Designing a minibinder against the toxin RelE

The site on the addiction module toxin RelE from Rhodospirillales poses a mixed chemical problem. It joins an exposed strand edge, which offers backbone hydrogen bonds, to a helical surface where nonpolar side chains lie among charged ones. A binder has to cover the nonpolar parts while leaving the polar groups with partners or access to water. All structures and changes in binding described here come from computation, not experiment.

Target sequence: MDEEKTLVWIGSSKKDLLKMPEDVRRTMGYVLGKVQNGESDEAIKFLTGRKEFKGGKVREICDDEGGDTYRSVFTVEHEEAVYILHCFQKKSKRGIETPQEDIDRIIERLKAVDRFRASVDGLNLIACCKADKTRQ

Starting binder sequence: SLKEEKKRKLKKLKRLMRKMAKKKGVEIIFPGSGGLYEEIENEDEDEEEDEDADGEFTEEDREEMLRLKKEVQELSEKIAQ

Predicted complex (target, then binder):
């Protein structure tokens, strides 16, 4: 059975997360570690209310540490890797849906993930990540 | 030793993988790297990287990457025996 899944950051998603405050980065890194190992966490939300996300295992990790802003990380999980789609800041947790600009970005990056997963180069990159392991 | 040889080849492989990943618009966090910060610690080798304007991923780079992948896999198998 697979142990820890590789993280693949789409576009600027890693750069965007690294710009966030250190405590946010630490919290998100911790939860992403759980996702890599197939574990659950209360910060992980399934996005069941949007049909654009119906065919994928799209999840939102939301930093709920108070203050006027919240940070969100959107991911999609596949057998070989966890893909980080988008990292951004939103104004409020209350009733405010994710802005359409961010939704459009996530949809665009879901398509990019599909193309990456179907490509020879994408398959080679993932295979190279596993080169450090014994073949079985 | 086999472990030292594997470490050197893996470092070269990761360099090429980052170059290809950049061309594909992705960044990869390698398993066991310690998360977002661990990538910085692996810069203690004395080897210079060719990152400048000529950082295009070439067919030679692809061939070298695939060769290194096989070599690292073979070393991993030998070390596991």
């Amino acid at each position: 059975m697979d142990e820890e899944k590789t993280l693949v950051w789409i576009g600027s998603s890693k750069k965007d997360l690294l710009k966030m405050p250190e405590d946010v980065r630490r919290t998100m890194g911790y939860v992403l570690g759980k996702v890599q190992n197939g574990e659950s966490d209360e910060a992980i939300k399934f996005l069941t209310g949007r049909k654009e996300f119906k065919g994928g295992k799209v999840r939102e990790i939301c930093d709920d540490e108070g203050g006027d802003t919240y940070r969100s990380v959107f991911t999609v999980e596949h057998e070989e890797a966890v893909y980080i789609l988008h990292c951004f800041q939103k104004k409020s947790k209350r009733g405010i849906e994710t802005p359409q600009e961010d939704i459009d970005r996530i949809i665009e990056r879901l398509k990019a993930v599909d193309r990456f997963r179907a490509s020879v180069d994408g398959l080679n990159l993932i295979a190279c990540c596993k080169a450090d392991k014994t073949r079985q | 030793s086999l472990k030292e040889e594997k470490k050197r080849k893996l470092k070269k492989l990761k360099r090429l993988m980052r170059k290809m990943a950049k061309k594909k618009g992705v960044e990869i966090i390698f398993p066991g790297s310690g998360g977002l910060y661990e990538e910085i610690e692996n810069e203690d080798e004395d080897e210079e990287e060719d990152e400048d304007a000529d950082g295009e991923f070439t067919e030679e780079d692809r061939e070298e990457m695939l060769r290194l992948k096989k070599e690292v896999q073979e070393l991993s198998e030998k070390i596991a025996q």

In the starting model, the binder's first helix lies along the target from D121 to D132, and its third helix meets the same stretch. Binder residues 25 to 29 pair with the target strand running from L7 to G11, and the loop that follows reaches target W9 and L18. Substitutions always refer to the binder, and each candidate is made from and compared with the best design so far, initially the starting sequence.

The first candidate is I40L/Q73E. Loop residue I40 has no lasting contact with the target, while Q73, in the third helix, rests on target A131. Predicted binding is essentially unchanged, and the pair is not kept. L40 reaches target L17 and L18 and E73 stays on A131, so the added nonpolar contact brings no evident net gain.

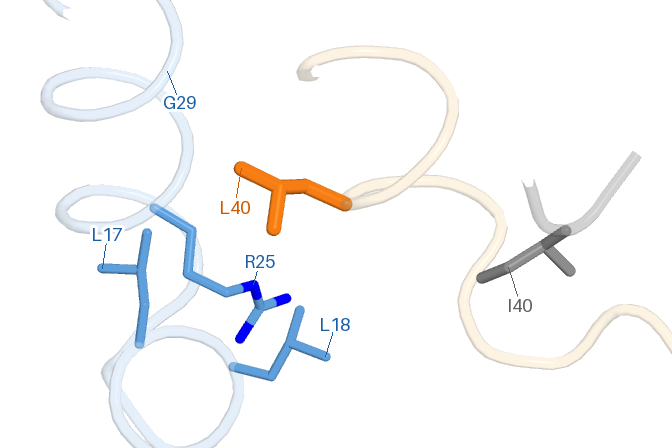
I40L near target L17, L18, R25 and G29, with the old side chain gray, the new one orange and target residues blue. The close-ups each come from a single predicted structure, whose polar contacts are dashed; only those that persist from model to model count as bonds in the text.

The next candidate carries I40L alone, again replacing an isoleucine with no regular partner. It too is predicted to leave binding about the same and is set aside. Leucine touches target L18, but this contact appears to be worth little.

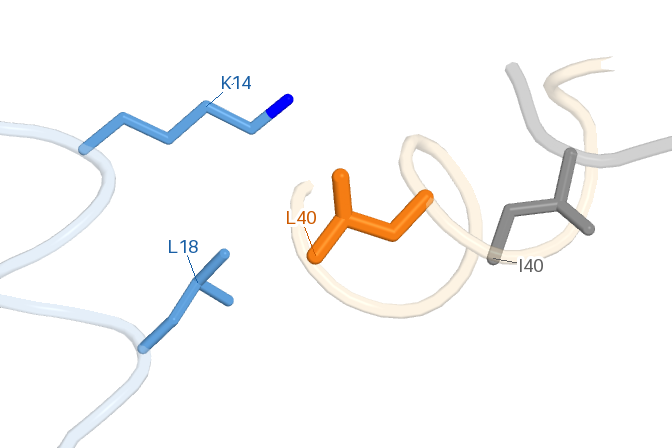
I40L with target K14 and L18.

L36A shortens a loop leucine that lies against target W9 and L18. No appreciable change in binding is predicted, and leucine stays. A36 meets target L32 and forms a backbone hydrogen bond to target Q36, while binder I40 moves onto W9 and L17. The loop seems able to rearrange and compensate.

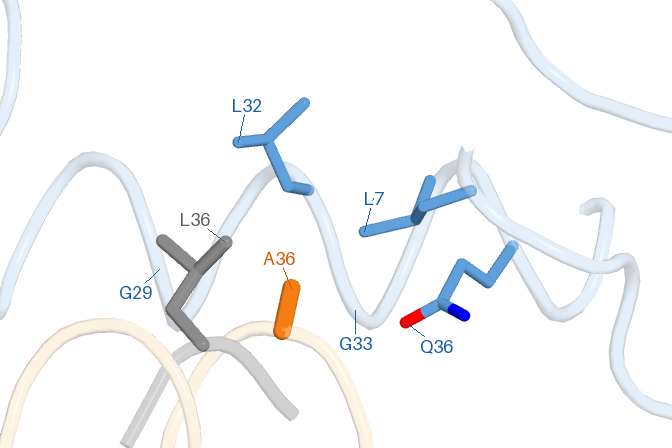
L36A with target L7, G29, L32, G33 and Q36.

E77R reverses the charge of a third-helix residue that only grazes target R135. Binding is expected to be much the same, and the substitution is dropped. The arginine finds no steady partner, which suggests that this position lies outside the working interface.

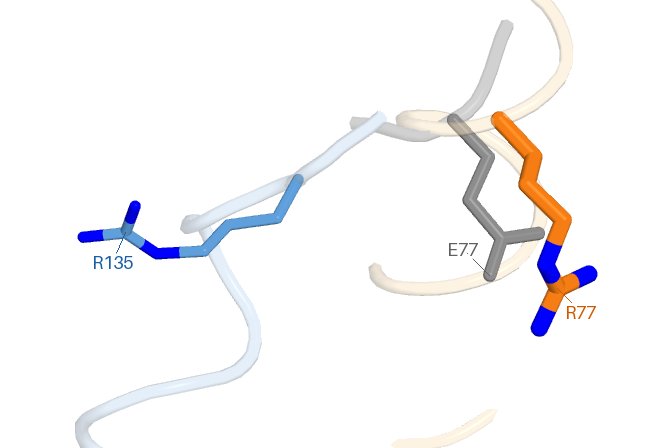
E77R beside target R135.

L36K/M65I puts a charge in place of the leucine on target W9 and L18 and branches the third-helix residue that touches target C128. The pair is predicted to impair binding severely and is discarded. No reliable bound arrangement emerges. Lysine may suit the nonpolar patch poorly, or isoleucine may fit the helix badly, but the two effects cannot be separated.

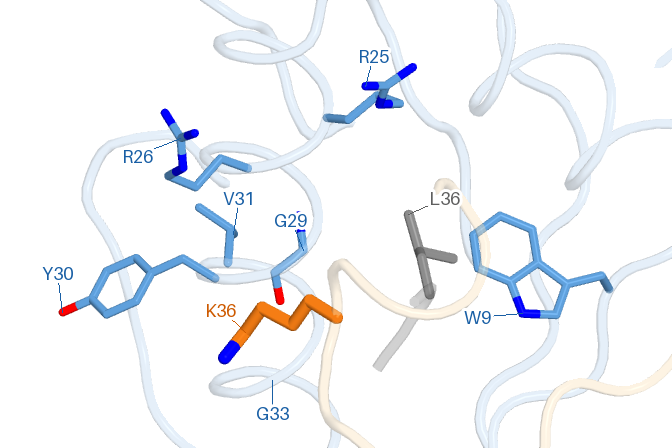
L36K laid onto the earlier pose, near target W9, R25, R26, G29 and Y30.

K6E/L13G alters the first helix, where K6 forms a salt bridge and a hydrogen bond with target D132 and L13 covers target C128. This candidate is predicted to impair binding and is not retained. Neither new residue holds a contact, and the binder shifts, bringing its K14 to D132. Charge repulsion and a helix loosened by glycine are both plausible causes.

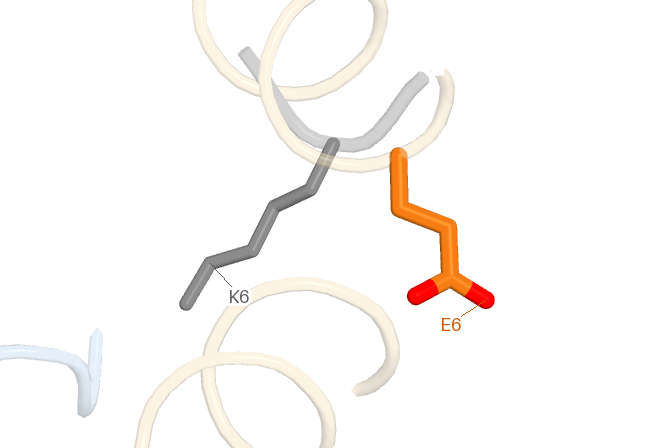
K6E, with no target residue close enough to be drawn.

M20F places an aromatic ring where a first-helix methionine fits against target D121 and L125. A large loss of binding is predicted, so methionine remains. The complex can no longer be modelled with confidence, possibly because a rigid ring cannot occupy space that a flexible chain can.

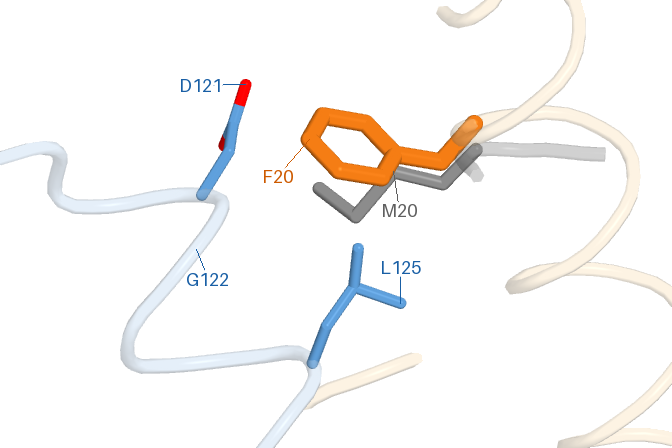
M20F laid onto the earlier pose, with target D121, G122 and L125.

L13F/S76K enlarges the leucine on target C128 and replaces a third-helix serine that hydrogen-bonds to the backbone of target A131. Together they are predicted to impair binding, and both are rejected. F13 touches target N124 as well as C128, K76 bonds to the backbone of target K130, and binder K6 loses its salt bridge. The contacts do not single out a cause.

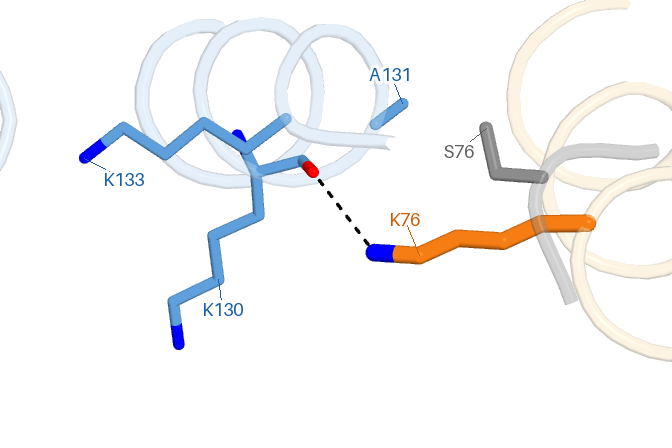
S76K with target K130, A131 and K133.

V26I/F30I changes the strand valine lying on target V8 and F116 and the loop phenylalanine lying on target C129. The prediction is for sharply impaired binding, and the pair goes no further. With no dependable model of the complex, poor fit of the branched side chain at 26 and loss of the ring at 30 remain equally possible.

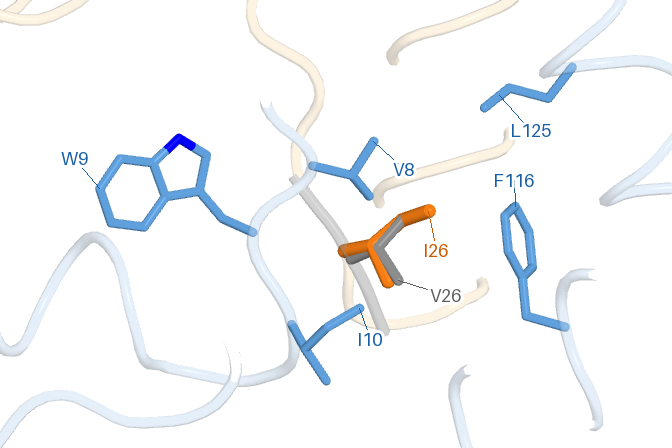
V26I with target V8, W9, I10, F116 and L125.

K24R exchanges one basic residue for another at the end of the first helix, next to target D121. It is predicted to impair binding, and lysine is kept. Arginine gains a salt bridge with D121 and touches target F116, while binder K6 lets go of target D132. An attractive local contact evidently does not guarantee a better complex.

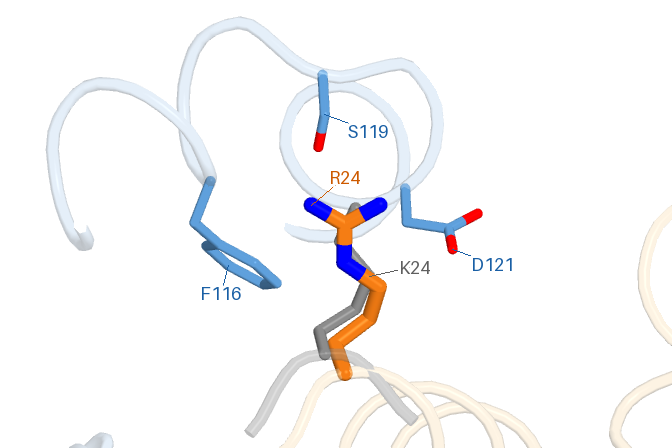
K24R with target F116, S119 and D121.

L36Y/K69E introduces a ring at the leucine on target W9 and L18, and an acid at the third-helix lysine lying across target A127 and C128. Binding is predicted to be impaired, so neither is adopted. The docking is too uncertain to show whether the bulk or the reversed charge is responsible.

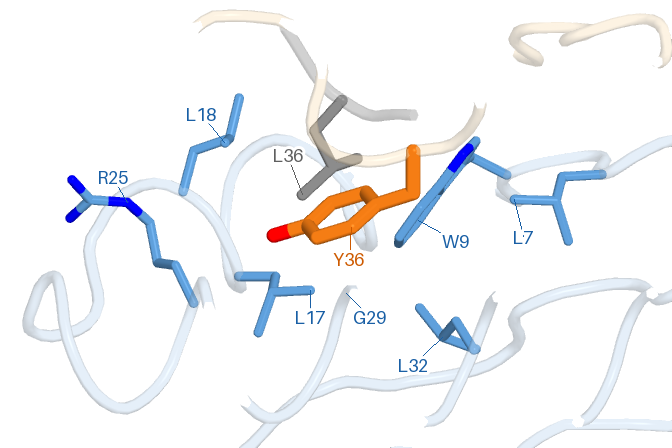
L36Y with target L7, W9, L17, L18, R25, G29 and L32.

K24H/V26M replaces the lysine next to target D121 and the valine on target V8 and F116. The pair is predicted to improve binding and becomes the best design so far. H24 hydrogen-bonds to D121 and leans on F116, while M26 keeps the valine's contacts and extends to target I10. Binder M20 also reaches F116, and binder K23 pairs with D121. Fuller coverage of this nonpolar patch is a likely explanation, although neither substitution can be credited alone.

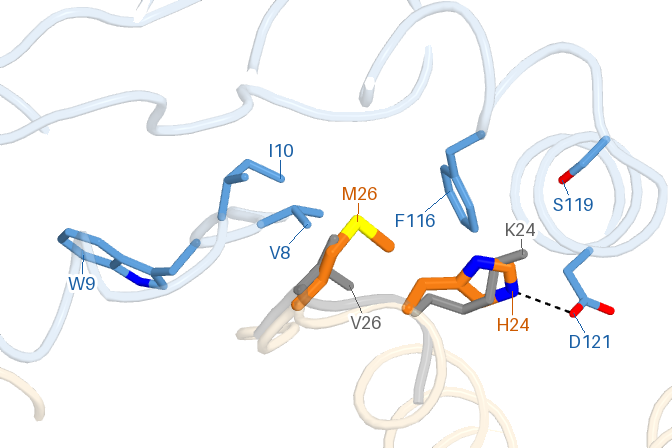
V26M and K24H with target V8, W9, I10, F116, S119 and D121.

On this new background, L66I reshapes a third-helix leucine that contacts target N124. The predicted effect on binding is negligible, and the substitution is not carried forward. Isoleucine only brushes N124, so close contact here appears dispensable.

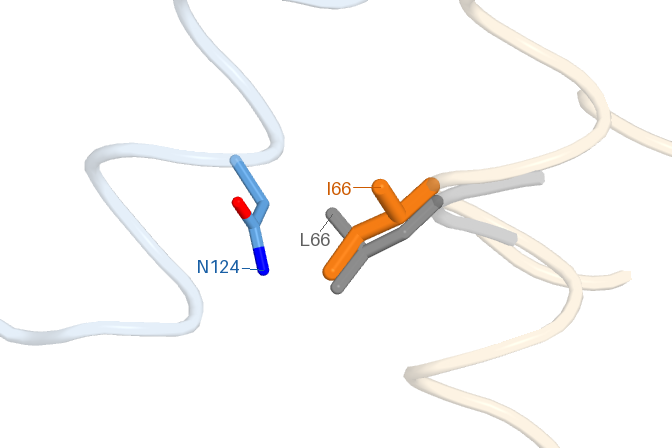
L66I beside target N124.

M65A trims the neighboring methionine, which in the current model also lies against target N124. This is predicted to improve binding, and the candidate, which retains K24H/V26M, is now the best design so far. Alanine hardly reaches N124, but binder L10 gains target C128 and A131, and binder K14 gains C128. Some contacts are lost, including the salt bridge from binder K23. Removing bulk may let the first helix settle more favorably on the target.

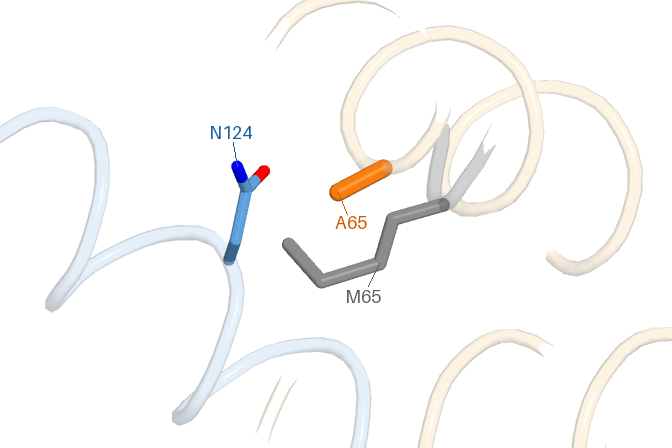
M65A beside target N124.

K14E/E27W removes a salt bridge at each position. Binder K14, in the first helix, pairs with target D132 and touches C128, while strand residue E27 pairs with the target's own K14. The candidate is predicted to impair binding greatly and is discarded. E14 has no stable partner, and binder L10 loses target C128, A131 and D132. W27 keeps the backbone bond to target W9 and lies against that residue, which apparently cannot make up for the lost charge pairing.

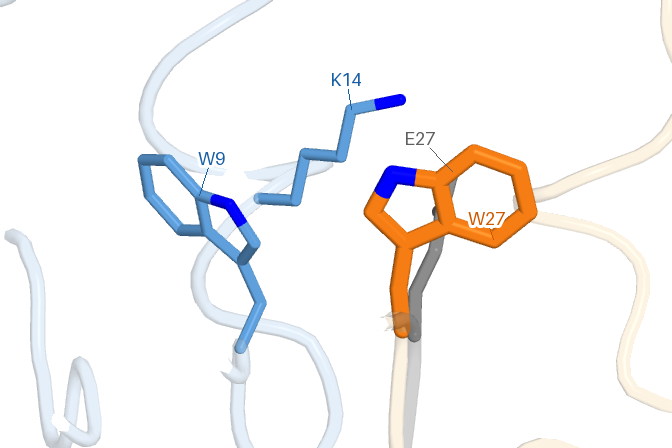
E27W with target W9 and K14.

I29V/P31K shortens the strand residue whose backbone bonds to target L7 and replaces the proline resting on target E4 and T6. Predicted binding falls steeply, and the pair is rejected. V29 keeps the backbone bond, but K31 makes no lasting contact, even with the acidic E4. The binder shifts and its K14 leaves target D132. Proline may help set the shape of the strand exit, though the valine could also contribute.

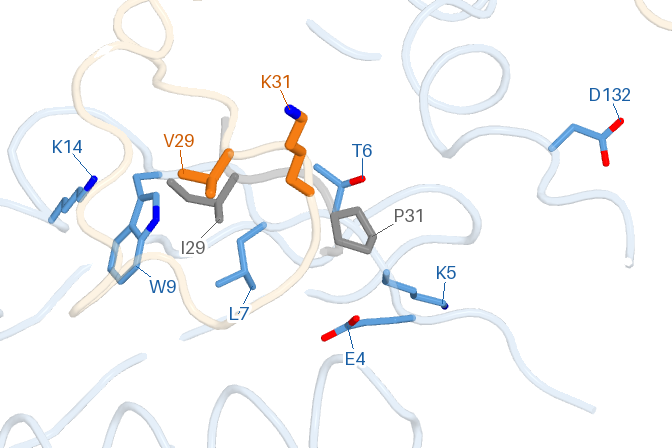
P31K and I29V with target E4, K5, T6, L7, W9, K14 and D132.

K14R preserves the positive charge of the binder lysine that meets target C128 and D132. It is predicted to impair binding strongly, so lysine stays. Arginine turns to target C129, hydrogen-bonding to its backbone, and the D132 salt bridge disappears along with the contacts of binder L10 to C128 and A131. The position seems to require the shape of lysine as well as its charge.

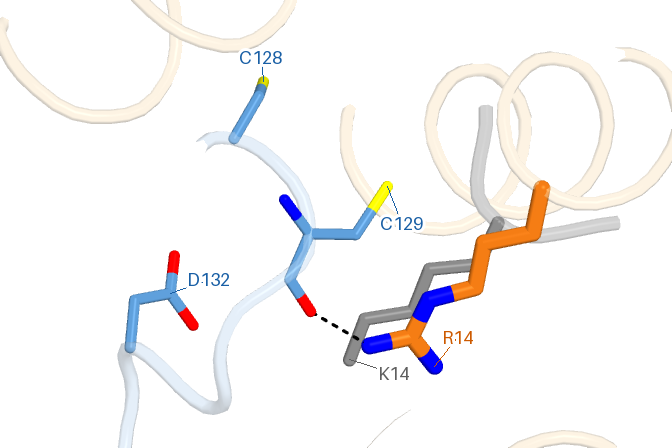
K14R with target C128, C129 and D132.

K14N/L36P gives the same lysine a short, neutral replacement and puts proline at the loop leucine, which now touches target G29. Binding is predicted to be heavily impaired, and neither substitution is kept. N14 makes no steady contact, P36 meets target L7 and L32, and the binder shifts, drawing its M17 away from target N124 and C128. This fits the other losses at position 14, although proline may share the blame.

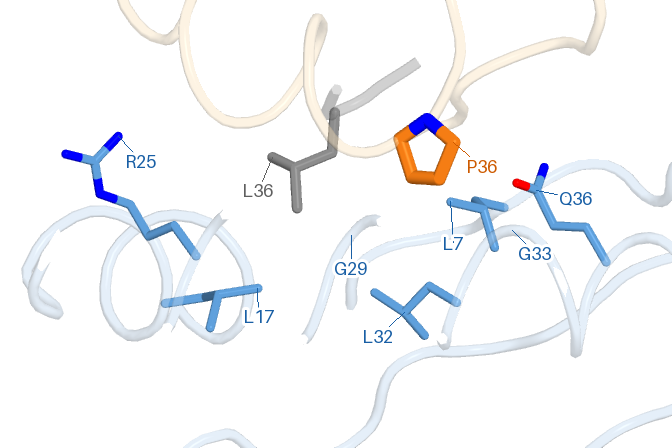
L36P with target L7, L17, R25, G29, L32, G33 and Q36.

The best design overall is K24H/V26M/M65A. It is predicted to bind far better than the starting design, and its interface is modelled with confidence.

Final binder sequence: SLKEEKKRKLKKLKRLMRKMAKKHGMEIIFPGSGGLYEEIENEDEDEEEDEDADGEFTEEDREEALRLKKEVQELSEKIAQ

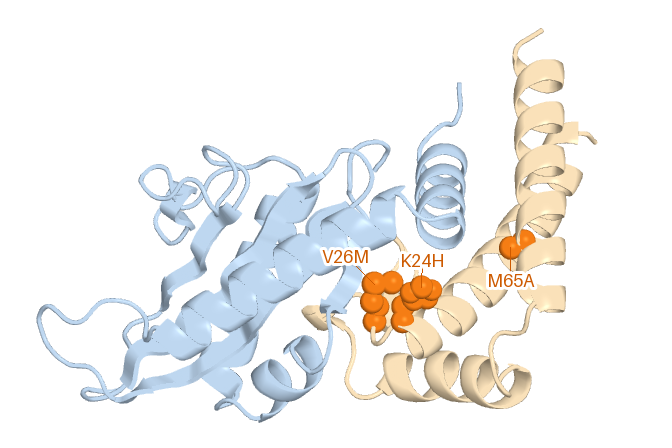
The final complex, with the target pale blue, the binder pale orange and the side chains that differ from the start as orange spheres.

The predictions favor a binder that holds both the target's strand edge and its helical surface. Binder G25, E27 and I29 supply the backbone pairing, with E27 also matching target K14 and P31 resting on target E4 and T6. Nonpolar binder residues L10, L13, M17, I28 and F30 cover the surface around target L125 and C128. Near target F116, the favored arrangement is flexible methionine at binder positions 20 and 26 with histidine at 24, the last two tested only together. Target D121 is met by binder H24 and R62, and target D132 by binder K14, for which every tested replacement accompanies a large predicted loss. Position 65 is best served by the small alanine.

The predictions argue against phenylalanine at binder position 20 and arginine at 14 or 24, and, less certainly, against the paired substitutions that disturb L13, E27, F30 or P31. Position 36 tolerates alanine, while lysine, tyrosine and proline appear there only in unfavorable pairs. The substitutions tried at 40, 66, 73 and 77 make little predicted difference.